The target is a ubiquitin-like protein from Microsporidia, or possibly one domain of it. The binding site spans a β-strand, a helix and nearby loops.

Target sequence: MGSSDSGNESKTNEGTLQATASKKMPLKLVDQDGTMLVFNVKVNTTFKKILDAFSRNVGKNSSEFRLLFNGKNIDPGKTPNDFGFEGNEELEVVTSQVGGSSW

Starting design, a 77-residue minibinder: NIKIYINEAERYREDGKPKYIFILSLDDEDVTLKEVEINKEKSFRRIKANYIRMLEEQIKKEGSEKLRESLRKLKAL

Folding the sequences together gives this model.
């Protein structure tokens, strides 16, 4: 009775069969020193989370950085899906200005 | 639950500039790191030290030959 009747073995039909909920795409993050990290990310992952991962791997705090796409600031609350990313897009990681004159 | 494996690591020069490439396996549910390319010595030293620290912590928790091999590859750069 416990026969494996799940249809997972029959996914040879169309050749491509990824479930939409787990789709990931490669993104390239390049900082001002030319360090490049390639991440596979879910389309609904926030850019804040992606930047946090970048910062952890380079040994710095994410508050030191901002993301640019095509020279424009990215709202860290947005996602690749919000920008219609399809994969292999390149983001720039730049340093944030901290301190400055306040008062 | 971050596991780091150094699958491939190379140090070479391109047009007189150093270049360091790491091919990694690093498992995270939402964000998976696949590759690190570094073009400046200062950046390389920082990132190398950061990964050495991370690998040493993983080895303390569950020392495996793969992790120790990854650490050796990294230290050899």

The binder's third strand pairs with target residues M36 to K42, while its first helix meets target R56 to K60. Every structure here is a prediction, and every binding outcome is inferred from one, not measured. Each design makes substitutions in the baseline, the best binder so far, and is compared with it.

Binder L33, in the pairing strand, rests against target L37 and F39. Is predicted binding preserved, improved, or reduced following L33F?

Reduced. F33 keeps those neighbors and also reaches target N57. The contacts do not explain the loss, though a rigid ring may fit here less comfortably than an aliphatic side chain.

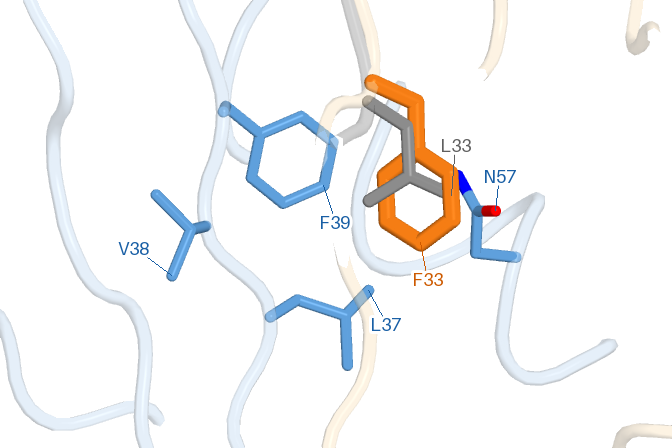
L33F near target L37, F39 and N57, with the old side chain gray, the new one orange and target residues blue. The close-ups each come from a single predicted structure, whose polar contacts are dashed; the discussion ignores those that don't recur across predictions.

Next to L33, binder T32 hydrogen-bonds to target K24 and pairs its backbone with target N40. Judge the T32N and L33I variant: does predicted binding drop?

No, it climbs, and this design becomes the baseline. Both positions keep their contacts. Isoleucine is β-branched and favors strands, so it may steady the pairing, but the credit cannot be divided between the substitutions.

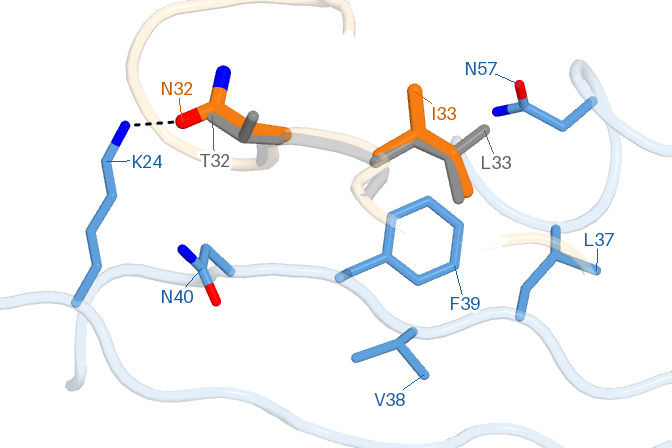
T32N and L33I with target K24, L37, F39 and N40.

Binder N32 now bonds to target K24 and N40, while Y51, in the helix, lies against target N57 and hydrogen-bonds to it. Does the version with N32P and Y51Q have better predicted binding than the baseline?

No, it declines. P32 keeps a backbone bond to target N40 but loses K24, and Q51 only grazes target N57. Binder D30 also loses its backbone bond to target K42, and V31 leaves target F39 and V41. Proline lacks an amide hydrogen and may distort the strand, though either substitution could be responsible.

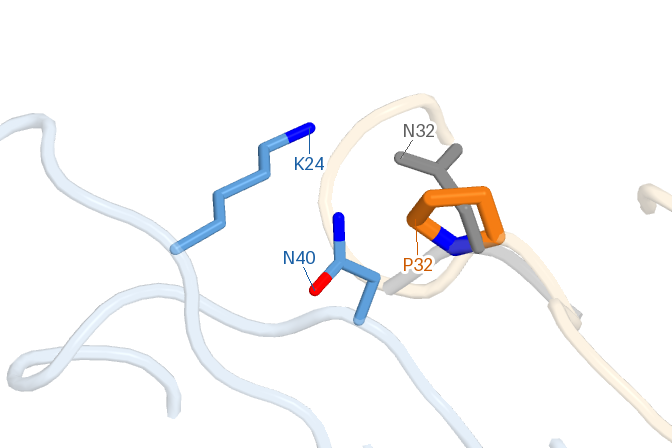
N32P beside target K24 and N40.

Binder N39, in the loop after the strand, hydrogen-bonds to the backbone of target G34, and Y51 holds target N57. Would N39S with Y51M be a step backward?

Yes, predicted binding worsens. S39 just brushes target D33 and G34, and M51 scarcely meets target N57. Serine may be too short, and methionine lacks a hydroxyl. Both positions lose their hydrogen bonds, so either could account for the decline.

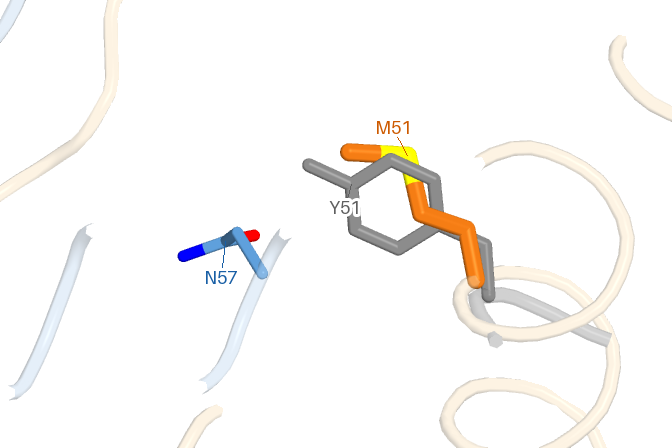
Y51M beside target N57.

Binder K34 pairs with the backbone of target V38 and leans on target N40, while N32 bonds to target K24 and N40. Is predicted binding preserved, improved, or reduced following N32I and K34E?

Reduced. The backbone pairing survives, I32 touches target K24 without a hydrogen bond, and E34 gains one to target N40. The trade may be unfavorable, but these contacts single out no cause.

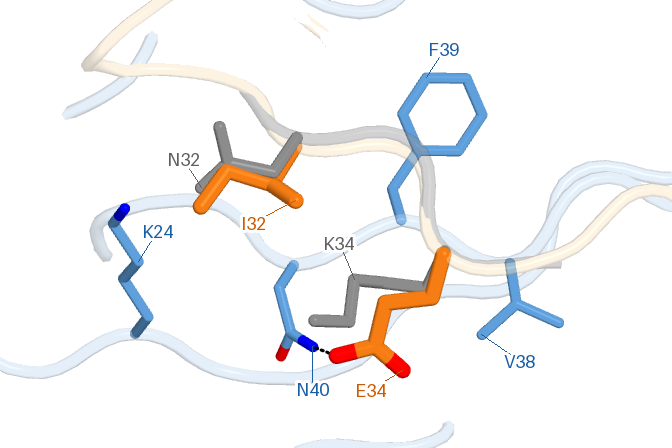
N32I and K34E with target K24, V38 and N40.

Binder I33 sits against target L37 and F39, and V36 also meets L37. Judge the I33F and V36I variant: does predicted binding drop?

Yes, it drops. F33 reaches target N57 and I36 adds target T35, but binder V31 loses target A53. The added bulk may shift the strand. This agrees with the earlier phenylalanine result, although V36I could contribute.

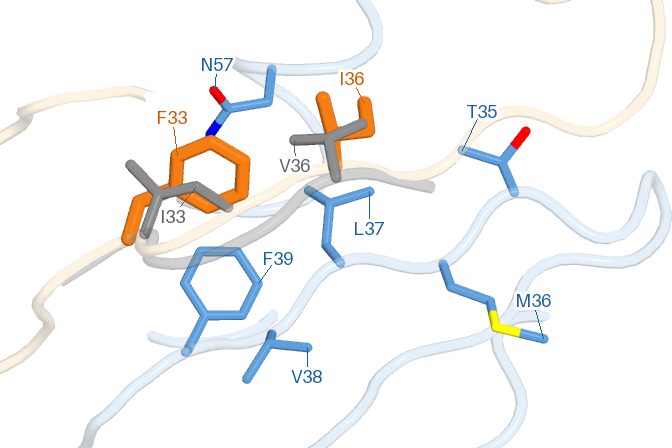
I33F and V36I with target T35, L37, F39 and N57.

Binder E37 pairs its backbone with target M36 and rests against that residue. Compared with the baseline, does the E37I version have improved predicted binding?

Yes, it improves, and E37I is carried forward. I37 makes the same contacts, so the gain probably lies in their quality: a nonpolar side chain suits methionine better than a carboxylate does, and β-branching favors the strand.

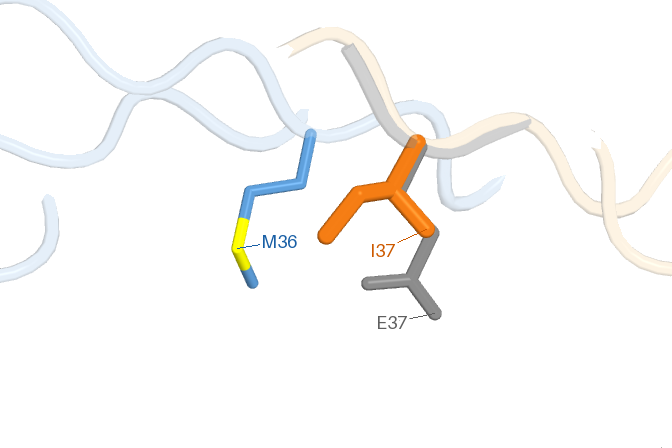
E37I beside target M36.

Binder I38 makes only glancing contact with target T35, whereas Y51 both touches and hydrogen-bonds to target N57. Would I38A with Y51Q be a step backward?

Yes, predicted binding worsens sharply. A38 still grazes target T35, and Q51 bonds to target N57 without lying against it. Binder R46 loses target K60, and N50 loses target R56 and G59, despite new salt bridges elsewhere. The helix seems to loosen without the ring, though alanine might also weaken the binder's own fold.

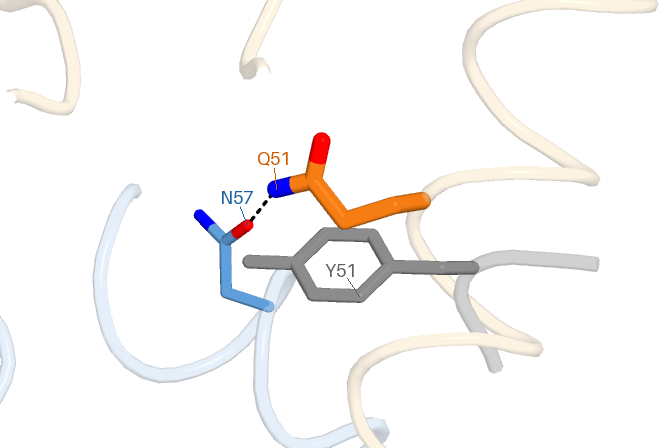
Y51Q beside target N57.

In the present baseline, binder I33 touches target L37, F39 and N57, and Y51 also engages N57. Is predicted binding preserved, improved, or reduced following I33T and Y51E?

Greatly reduced. T33 retains only target F39, and E51 hardly reaches target N57. Threonine is β-branched too, but smaller and more polar, so it probably covers this hydrophobic patch poorly. Its effect cannot be separated from the loss of tyrosine.

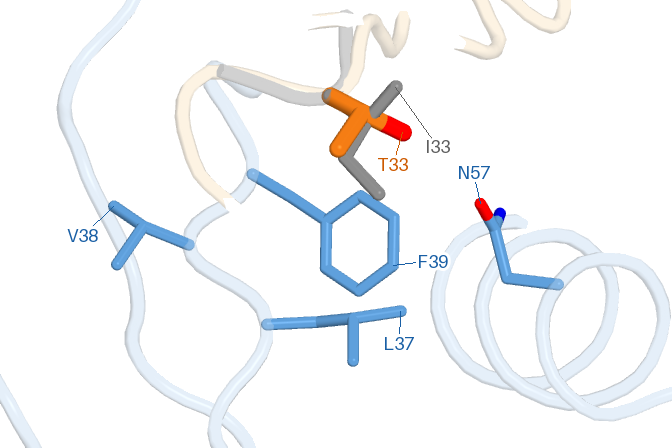
I33T with target L37, F39 and N57.

Binder E35 pairs with and touches target V38, and N39 bonds to the backbone of target G34. Judge the E35D and N39Q variant: does predicted binding drop?

Yes, it drops. D35 keeps its contacts, while Q39 touches target G34 without the hydrogen bond. Glutamine may be too long to place its amide well, and aspartate's low preference for strands could also count.

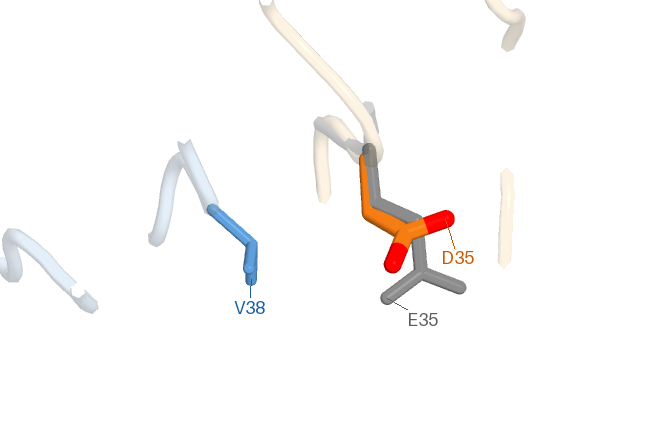
E35D beside target V38.

Binder N32 hydrogen-bonds to target K24, while R46, in the helix, lies against the similarly charged target K60. Does the version with N32E and R46Y improve on the baseline's predicted binding?

No, it is on a par, and the baseline stays. E32 forms a salt bridge with target K24. Y46 removes the like-charge pairing, touches target G59 and K60, and bonds to the G59 backbone. These attractive contacts bring no net gain, perhaps because water competes for them.

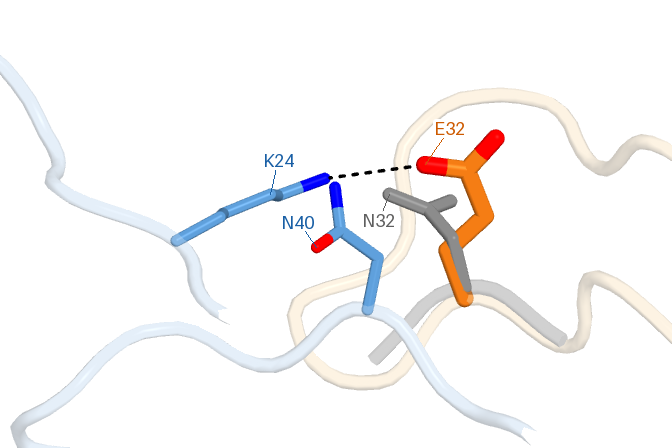
N32E with target K24 and N40.

Binder I2, near the N terminus, touches target R56, and F22, in the second strand, has no lasting target contact. Would I2P with F22L be a step backward?

No, it is a predicted step forward and becomes the baseline. Neither new residue keeps in contact with the target, and binder N32 loses its bond to target K24. The contacts do not explain the gain, which might arise within the binder's fold.

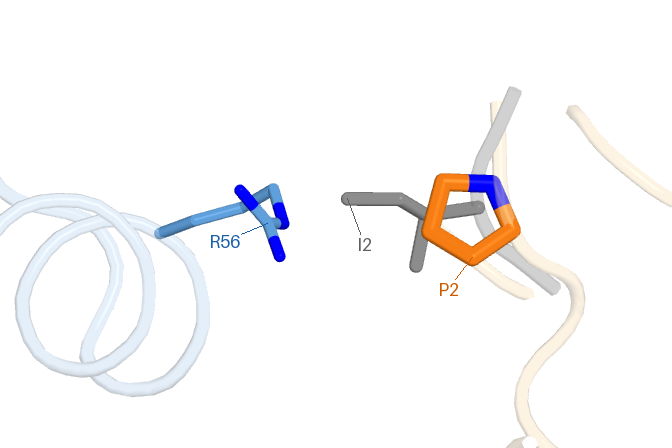
I2P near target R56.

Binder Y51 still lies against target N57 and hydrogen-bonds to it. Is predicted binding preserved, improved, or reduced following Y51H alone?

Greatly reduced. H51 hydrogen-bonds to target N57, including its backbone, but no longer nestles against it, and binder I33 loses target L37. This lone substitution suggests that hydrogen bonds cannot replace the snug fit of tyrosine's larger ring.

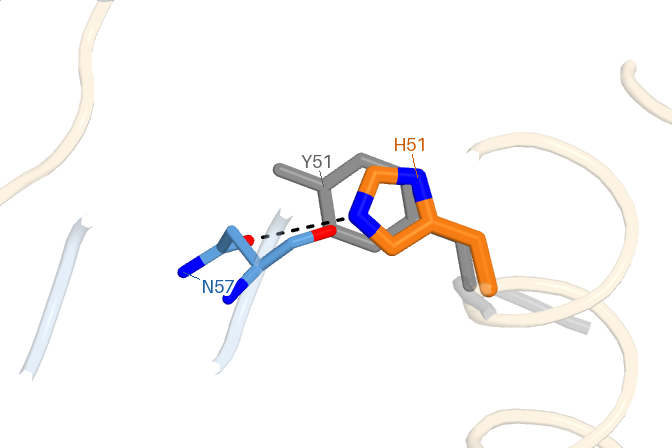
Y51H beside target N57.

Binder V31 sits among target F39, V41, I50 and A53, and N39 bonds to the backbone of target G34. Judge the V31I and N39D variant: does predicted binding drop?

Yes, it drops. I31 additionally reaches target T45 and K49, but binder I33 loses target L37, and D39 touches target G34 without bonding. The pocket may be too tight for isoleucine, or the loss may come from aspartate, whose charged side chain cannot donate a hydrogen bond.

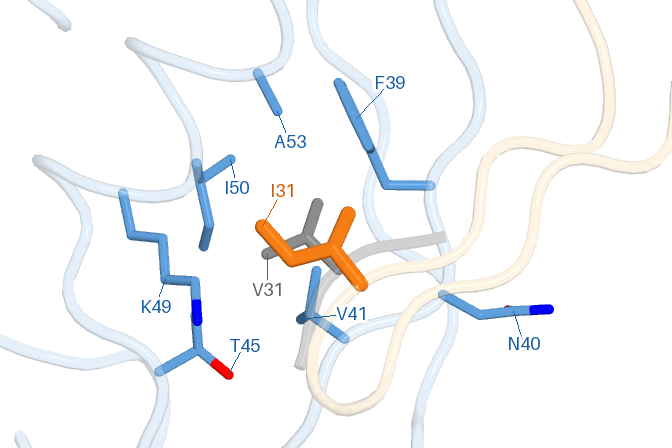
V31I among target F39, V41, T45, K49, I50 and A53.

Binder D30 forms salt bridges with target K42 and K49 and backbone bonds to K42 and T45. Binder N50 bonds to the backbones of target R56 and N57 and touches G59. Does the version with D30Y and N50H have improved predicted binding?

No, it declines. Y30 keeps the backbone bonds but loses the salt bridges, although binder E29 picks up target K42. H50 touches target N57, V58 and G59 but gives up the N57 bond. Removing an acid from between lysines is a plausible cost, as is the lost hydrogen bond.

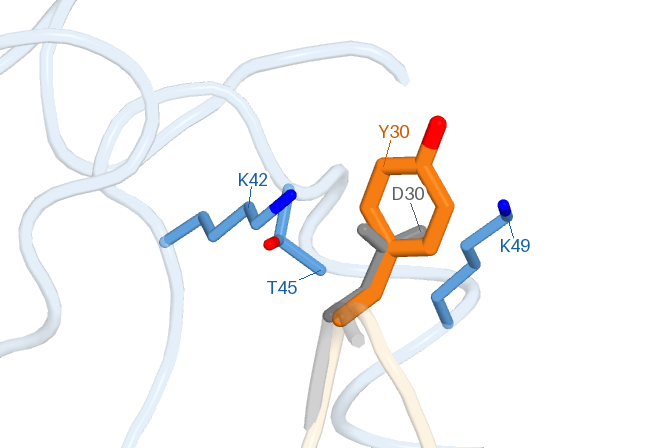
D30Y with target K42, T45 and K49.

Binder M54, in the helix, only brushes target R56. Would M54I be a step backward?

No, the prediction is more like standing still, and the baseline remains. I54 is equally peripheral, which probably explains why exchanging these nonpolar side chains matters little.

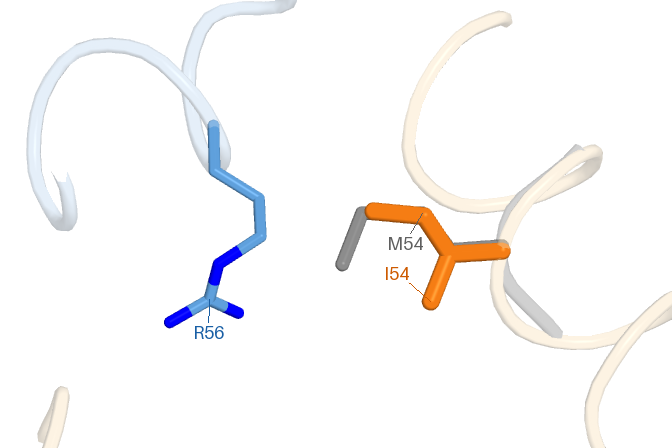
M54I near target R56.

Binder E62 lies in a loop with no stable target contact, while Y51 engages target N57. Is predicted binding preserved, improved, or reduced following Y51H and E62G?

Greatly reduced. G62 stays clear of the target, H51 again bonds to target N57 without the close fit, and binder I33 again loses target L37. Since Y51H alone causes a large predicted loss, it is probably enough to explain this one.

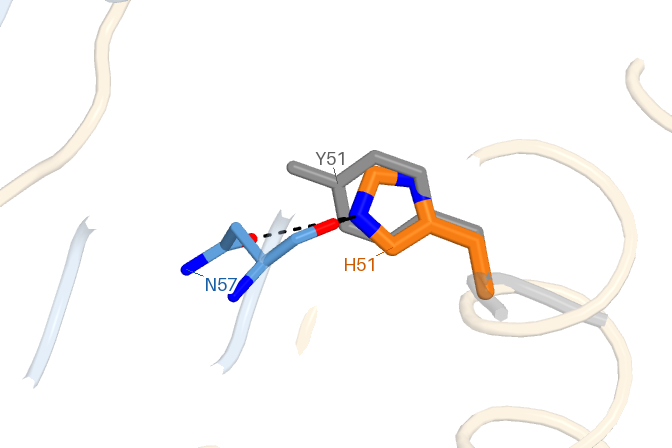
Y51H with target N57.

The best design overall carries I2P, F22L, T32N, L33I and E37I. It is predicted to bind far better than the starting design, and its interface is modelled with confidence.

Final sequence: NPKIYINEAERYREDGKPKYILILSLDDEDVNIKEVIINKEKSFRRIKANYIRMLEEQIKKEGSEKLRESLRKLKAL

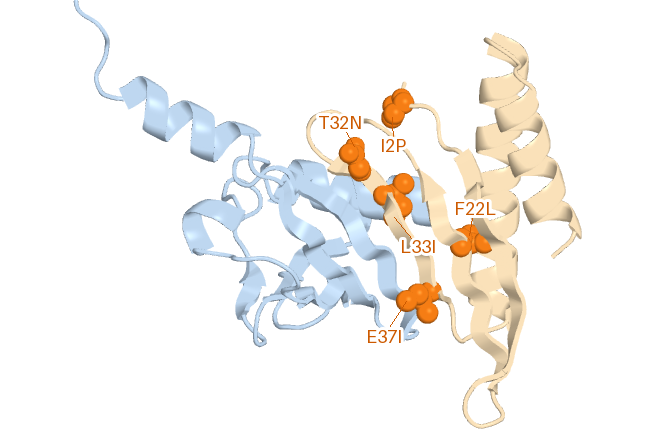
The final complex, with the target pale blue, the binder pale orange and side chains that differ from the start as orange spheres.

For this target, the predictions favor a binder strand paired with target M36, V38, N40 and K42 and carrying moderately sized, β-branched nonpolar side chains. These are V31 in the pocket formed by target F39, V41, I50 and A53, I33 against target L37 and F39, and I37 against target M36. On the binder's helix they favor Y51 against target N57, since every design replacing it fares worse.

They also support keeping binder D30 between target K42 and K49, N39 at the backbone of target G34, and N50 at the backbone of target R56 and N57, though each of these is changed only alongside another position. Binder position 54 accepts methionine or isoleucine, and the gain from P2 with L22 remains unexplained.

The predictions argue against phenylalanine at 33 and histidine at 51 and, less directly, against threonine at 33, proline within the pairing strand and extra bulk at 31. Added contacts or salt bridges are no guarantee of better predicted binding.